The target was a catechol 2,3-dioxygenase-like lactoylglutathione lyase family enzyme.

Target sequence: MDTASVRYFVHDVDSSVGFYTGHLGFEVAFRAAGGFAVLSRGPLRLLLSATGGSGGATRPAADGRRPGPGGWNRIQISVDDLDGVVDELRSAGADFRNEIVVGNGGRQILLDDPSGNPVELFEPAAR

Starting nanobody binder, numbered sequentially along the chain: QLQLVESGGGLVQPGGSLRLSCEASGFTLGFSLMGWYRQAPGKQRELVAYILGEGYKKYADSVKGRFTISRDNAKNTVYLQMNSLRPEDTAIYYCAKLRYGDGVPYVAYWGKGTPVTVSS

Backbone model:
């Protein structure tokens, strides 16, 4: 099955891999020396590129701006037990940009990964 | 519940060395951006170094080549090795847990600090 990929720039690939695989249900699909990994979670492929790495995606823009983590555009990950996942992540030292928000279709919260990239955790409402 | 406890400060002669330790409890260091700051008398706290993972480190220009930040995940501890110490390194040294705001790291939680005096 063809899937789209999302690229996150990270400051440290190894700790980022540990974060996504240890807490968010990702698996390693590919890992290269030199600051690059591909993680998968169902149909989602997440590319992790080190900000100081040698890959083409890490090169500066024509105006000299450098790619980096941050911003507000994010991947969304469905979870079954949002309160439990949030408690586990807080214990692991993760930071959240807000508190749990009740919205249409469920509950959500905005998490920062170890490099400050946003990840949305979403708990769908029961039926 | 988060606690950061610094140790290893003290009095040392110029040119000497000290190793500071910061033991964390209430969270696992493996995913945290951790740092050392210092505050000299009459000055604002300033960044000394920070670390994420094993390979992502940043140092203030004034300490590059002399100070090394490191971590030991098994002990949940961050270290600052300070070599070639100078009188201007005299300060209270604080361990810190950082987070990002608008792409810029800032301190979310401070330790109590450990004093370092470099004096002949």
């Amino acid at each position: 099955m063809d899937t789209a990929s999302v690229r996150y720039f990270v400051h440290d690939v190894d700790s980022s891999v540990g974060f996504y695989t240890g807490h968010l249900g990702f698996e390693v699909a590919f890992r290269a020396a030199g600051g690059f990994a591909v993680l998968s979670r169902g149909p989602l492929r997440l590319l992790l590129s080190a900000t100081g790495g040698s890959g083409g995606a890490t090169r500066p823009a024509a105006d000299g701006r450098r790619p980096g983590p941050g911003g507000w555009n994010r991947i969304q990950i469905s979870v079954d037990d949002l309160d439990g996942v949030v408690d586990e992540l807080r214990s692991a030292g993760a930071d959240f940009r807000n508190e749990i928000v009740v919205g249409n279709g469920g509950r959500q919260i905005l998490l920062d990964d170890p490099s400050g990239n946003p990840v949305e955790l979403f708990e769908p409402a029961a039926r | 519940q988060l606690q950061l406890v610094e140790s290893g400060g003290g009095l040392v002669q110029p040119g000497g060395s000290l190793r500071l330790s910061c033991e964390a409890s209430g969270f696992t260091l493996g995913f945290s951006l951790m740092g050392w700051y210092r505050q000299a008398p009459g000055k604002q706290r300033e960044l000394v170094a920070y670390i994420l993972g094993e390979g992502y480190k940043k140092y203030a220009d004034s300490v590059k080549g002399r100070f090394t930040i490191s971590r030991d995940n098994a002990k949940n501890t961050v270290y600052l090795q300070m070599n070639s110490l100078r009188p201007e390194d005299t300060a209270i040294y604080y361990c810190a847990k950082l987070r990002y705001g608008d792409g810029v790291p800032y301190v979310a939680y401070w330790g109590k600090g450990t004093p370092v005096t470099v004096s002949s």

All structures and binding outcomes here are computed predictions, with no measured affinities behind them.

The binder swap Phe31Asn had a strongly negative predicted effect against the starting design, the initial reference. Phe31, in CDR1, had rested against target Gly18, Phe19, His23 and Pro114, and the variant could not be placed reliably. A small polar amide probably could not cover this largely nonpolar patch.

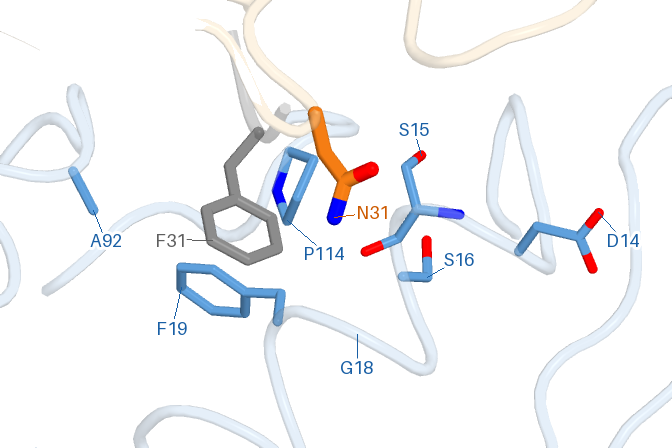
Phe31Asn is overlaid on the earlier pose near target Gly18, Phe19 and Pro114, with the old side chain gray, the new one orange and target residues blue. Throughout, dashed lines are the polar contacts of just the one model drawn; the text follows the consensus of the predictions, so the two can differ.

For Phe31Tyr, the predicted effect was neutral, and the reference stood. Tyrosine kept the ring contacts, reached target Ala92, and hydrogen-bonded to target His23 and the Gly18 backbone. The ring seemed to matter more than the added bonds, which may only have repaid the cost of taking a hydroxyl out of water.

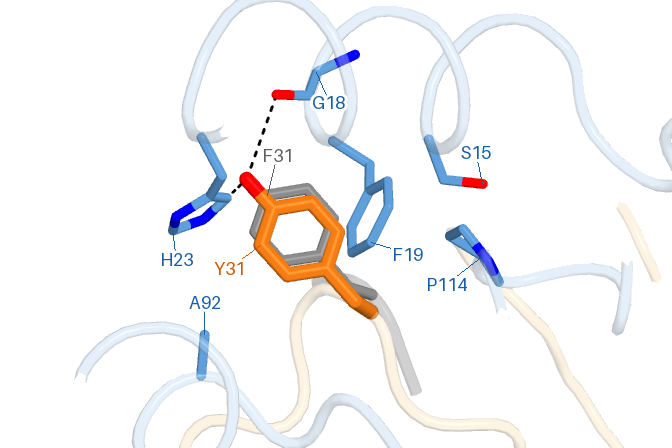
Phe31Tyr is shown with target Gly18, Phe19, His23 and Ala92.

Combining Phe31Pro with Arg99Leu in CDR3 gave a large negative predicted effect. No dependable pose remained. Proline removed the aromatic ring, while leucine replaced an arginine that had lain against target Asp95 and hydrogen-bonded to the backbone of target Phe96. Either loss could have been responsible.

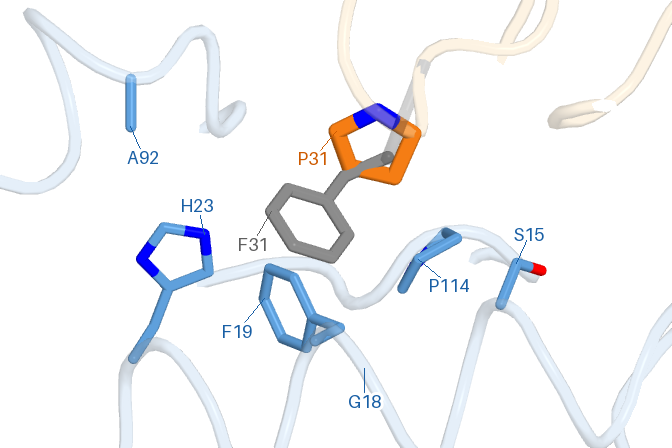
Phe31Pro is shown beside target Gly18, Phe19, His23 and Pro114.

The predicted effect of Phe27Asn with Arg99Asn was also strongly negative. Binder Phe27, in CDR1, had covered target Gly93, in the same loop that binder Arg99 engaged. The variant's placement was uncertain, but two short, neutral amides plausibly offered this loop too little surface and no charge to complement its Asp95.

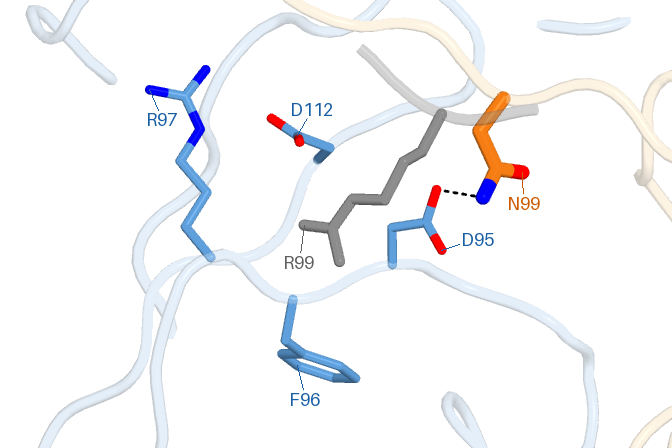
Arg99Asn is shown with target Asp95, Phe96, Arg97 and Asp112.

Thr28Val, in CDR1, left the prediction essentially unchanged and was not adopted. The hydrogen bond to target Ser91 survived, as suits a bond between two backbones. Valine, similar in shape to threonine, added contact with target Ala92 to no evident benefit.

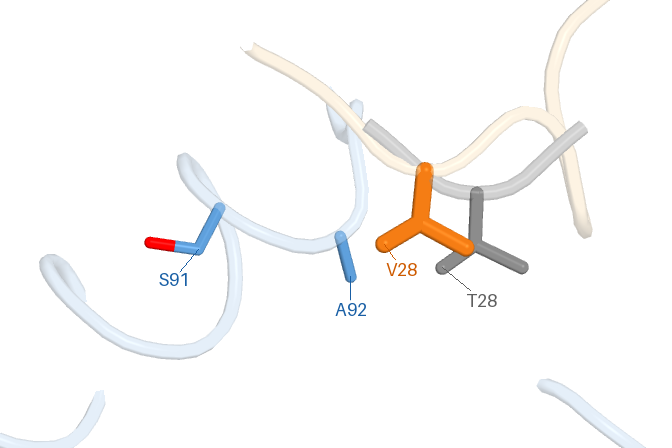
Thr28Val is shown next to target Ser91 and Ala92.

A variant carrying Phe27His and Leu52Tyr had a negative predicted effect. In the reference, Phe27 met target Gly93, and Leu52 in CDR2 lay against target Asp12 and Pro114. The new contacts could not be established, so a more polar ring at 27 and extra bulk at 52 both remained possible causes.

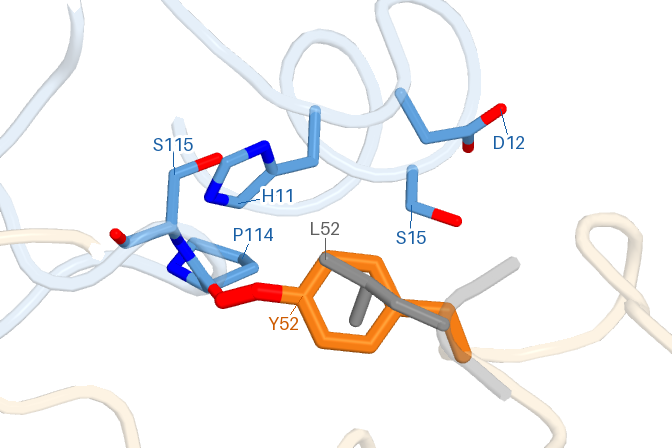
Leu52Tyr is shown among target His11, Asp12 and Pro114.

When Leu52Phe was paired with Gly53Ser, the predicted effect was sharply negative. Binder Gly53 had only grazed target Asp12 and Ser15, and the variant had no trustworthy pose. Enlarging two adjacent residues may have crowded this surface, or losing glycine may have strained CDR2.

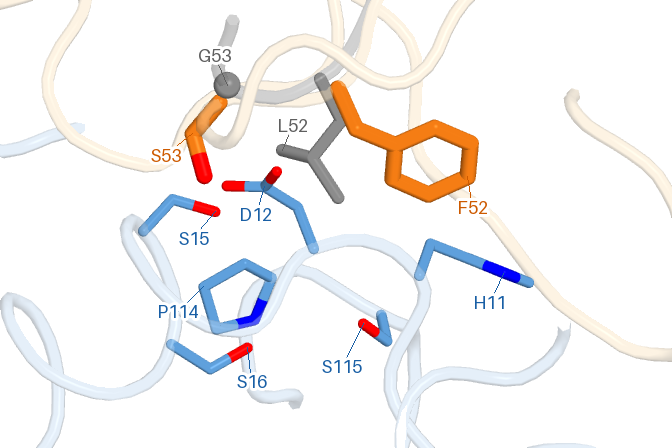
Leu52Phe and Gly53Ser are overlaid on the earlier pose near target Asp12, Ser15 and Pro114.

Phe31Tyr together with Gly101Arg had a positive predicted effect, and this variant became the reference. Tyr31 again hydrogen-bonded to target Gly18 and His23, and binder Thr28 gained contact with target Ala92. Since Phe31Tyr alone had been neutral, the gain presumably came from Arg101 or from the combination. The contacts did not show how, as CDR3 position 101 had no persistent target partner before or after.

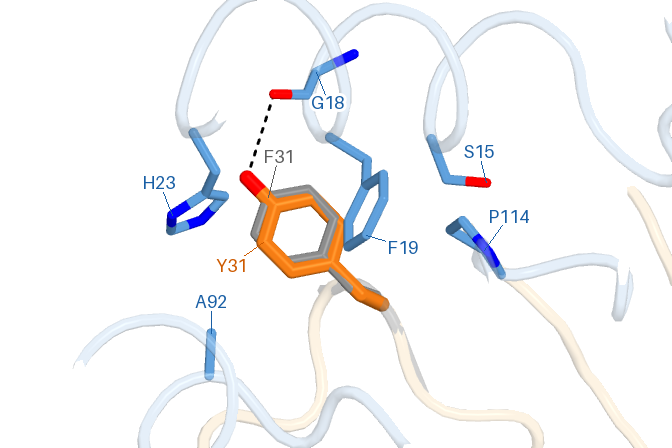
Phe31Tyr is shown with target Gly18, His23, Ala92 and Pro114.

Against this reference, Ser32Asp with Tyr100Leu produced a strongly negative predicted effect. Binder Ser32 had brushed target Ala92 and Gly93, while Tyr100 in CDR3 had spread across target His11, Ser115 and Gly116. No reliable complex emerged. Leucine may have been a poor substitute for the flat ring, or the new CDR1 charge may have been costly beside uncharged residues.

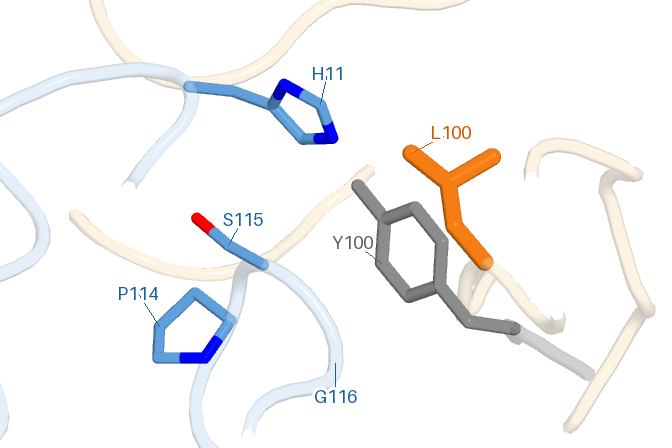
Tyr100Leu is shown against target His11, Ser115 and Gly116.

For Phe27His with Leu52Val, the predicted effect was negative by a wide margin, and the pose was unresolved. The shorter valine might have fallen short of target Asp12 and Pro114, but its effect could not be separated from that of changing the ring over target Gly93.

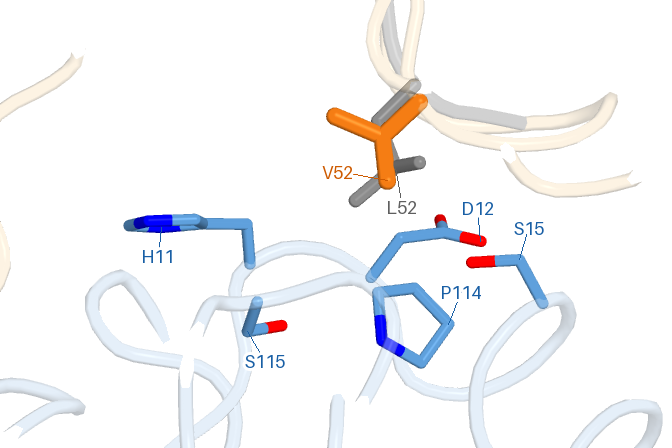
Leu52Val is shown near target Asp12, Ser15 and Pro114.

Thr28Val combined with Tyr56Thr had a negative predicted effect. In CDR2, Tyr56 had leaned on target His11, whereas Thr56 hydrogen-bonded to that residue's backbone and to target Asp12, and binder Leu52 gained contact with His11. In CDR1, Val28 lost the backbone bond to target Ser91, and Tyr31 lost touch with target Ala92. Thr28Val had been neutral in the starting design, which implicated Tyr56Thr or the pairing; the new polar bonds apparently did not make up for the losses.

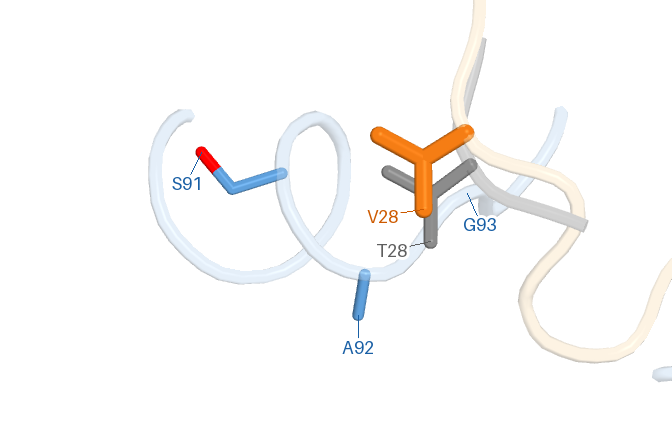
Thr28Val is shown near target Ser91, Ala92 and Gly93, with the old binder overlaid on the new pose.

A large negative predicted effect followed Tyr31Asn with Arg99His. The swaps removed the ring that met target Gly18, Phe19 and His23, along with the arginine that in this reference formed a salt bridge to target Asp95. The variant lacked a credible pose. Asparagine at 31 had been damaging by itself, so any further cost of the shorter, mostly neutral histidine was unclear.

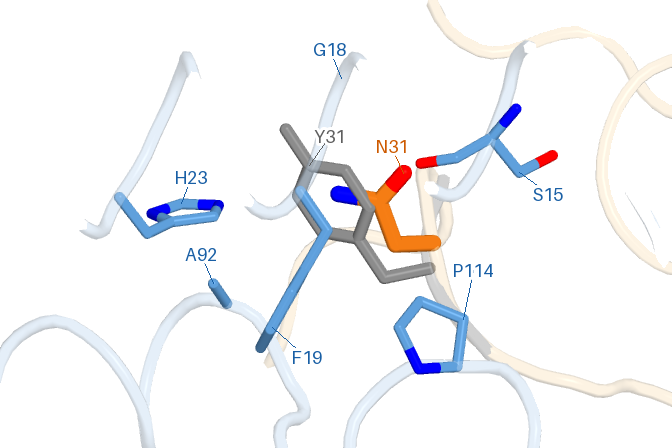
Tyr31Asn is shown beside target Gly18, Phe19 and His23.

The predicted effect of Gly30Pro, in CDR1, was positive, and the swap joined Tyr31 and Arg101 in the reference. Both glycine and proline only skimmed target Ser15. Binder Thr28 lost contact with target Ala92, and binder Tyr31 lost its hydrogen bond to target His23, so the contacts did not explain the gain. Proline restricts the backbone and may have steadied the loop.

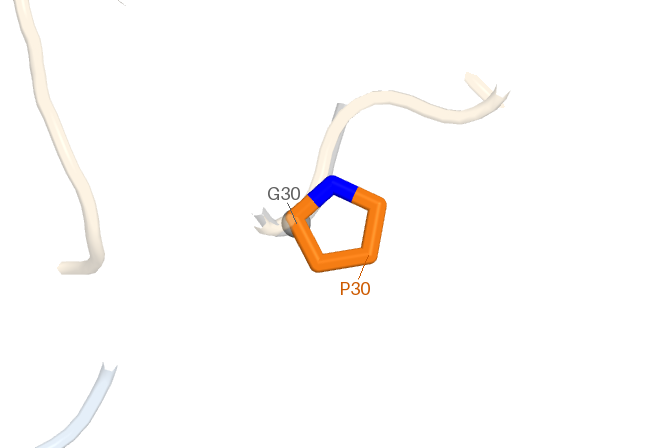
Gly30Pro is shown with no target residue close enough to be drawn.

Gly55Ser with Ala108Ser gave a positive predicted effect, and both swaps were carried forward. In CDR2, Gly55 had scarcely reached target Asp12, whereas Ser55 hydrogen-bonded to it, a natural role for a small hydroxyl beside an acid. CDR3 position 108 made no lasting target contact in either form. Elsewhere, binder Tyr31 gained contact with target Ser15, binder Lys97 met target Gly93 and bonded to its backbone, and binder Arg99 lost its salt bridge to target Asp95. The Ser55 bond was a plausible contributor, but neither swap was tested alone.

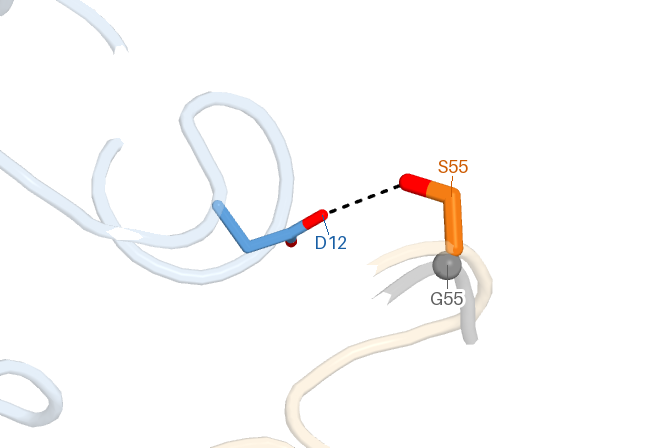
Gly55Ser is shown next to target Asp12.

With Leu29Phe, in CDR1, the predicted effect was negative, and the reference was retained. Neither side chain engaged the target consistently, but neighboring contacts changed. Binder Thr28 moved its backbone bond from target Ser91 to Ala92, binder Phe27 left target Gly93, and binder Tyr31 left target Ser15. The larger ring may have shifted the loop.

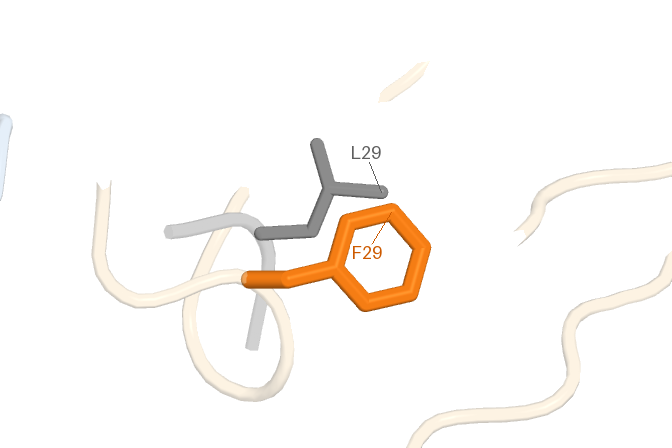
Leu29Phe is shown with no target residue near enough to be drawn.

The best design overall carried Gly30Pro, Phe31Tyr, Gly55Ser, Gly101Arg and Ala108Ser. Their combined predicted effect relative to the start was strongly positive, although the interface was modelled with only moderate confidence.

Final sequence: QLQLVESGGGLVQPGGSLRLSCEASGFTLPYSLMGWYRQAPGKQRELVAYILGESYKKYADSVKGRFTISRDNAKNTVYLQMNSLRPEDTAIYYCAKLRYRDGVPYVSYWGKGTPVTVSS

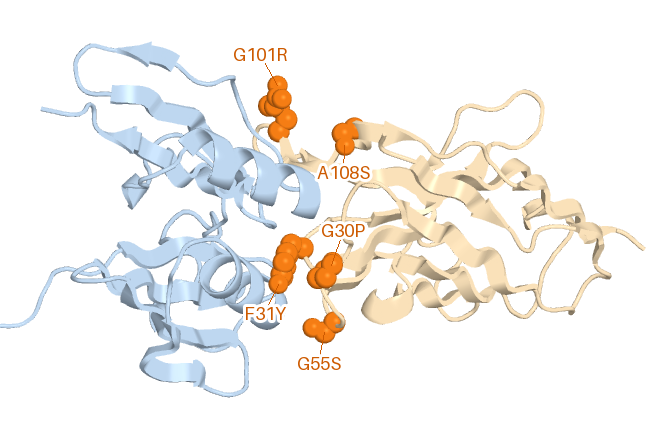
The whole final complex is shown with the target pale blue, the binder pale orange and the side chains that differ from the start as orange spheres.

For this target, the predictions most clearly favored an aromatic residue, phenylalanine or tyrosine, at binder position 31, against the helical patch of target Gly18, Phe19 and His23. The preferred design held one target loop with Phe27 over target Gly93 and Lys97 salt-bridged to target Asp95, while Arg99 bonded to the target Phe96 backbone and paired with target Asp112. Position 28 reached target Ser91 through its backbone and accepted valine as a single swap. Around target His11, Asp12 and Pro114 to Gly116, the favored binder residues were Leu52, aromatic rings at 56 and 100, and a small hydrogen-bond donor at 55. Pro30 was favored despite minimal contact, and Arg101 and Ser108 were retained without a clear interface role.

The predictions argued against asparagine at 31 and phenylalanine at 29. They also disfavored variants that replaced Phe27, Ser32, Leu52, Gly53, Tyr56, Arg99 or Tyr100, though these were all paired swaps and left each position's own requirement less certain.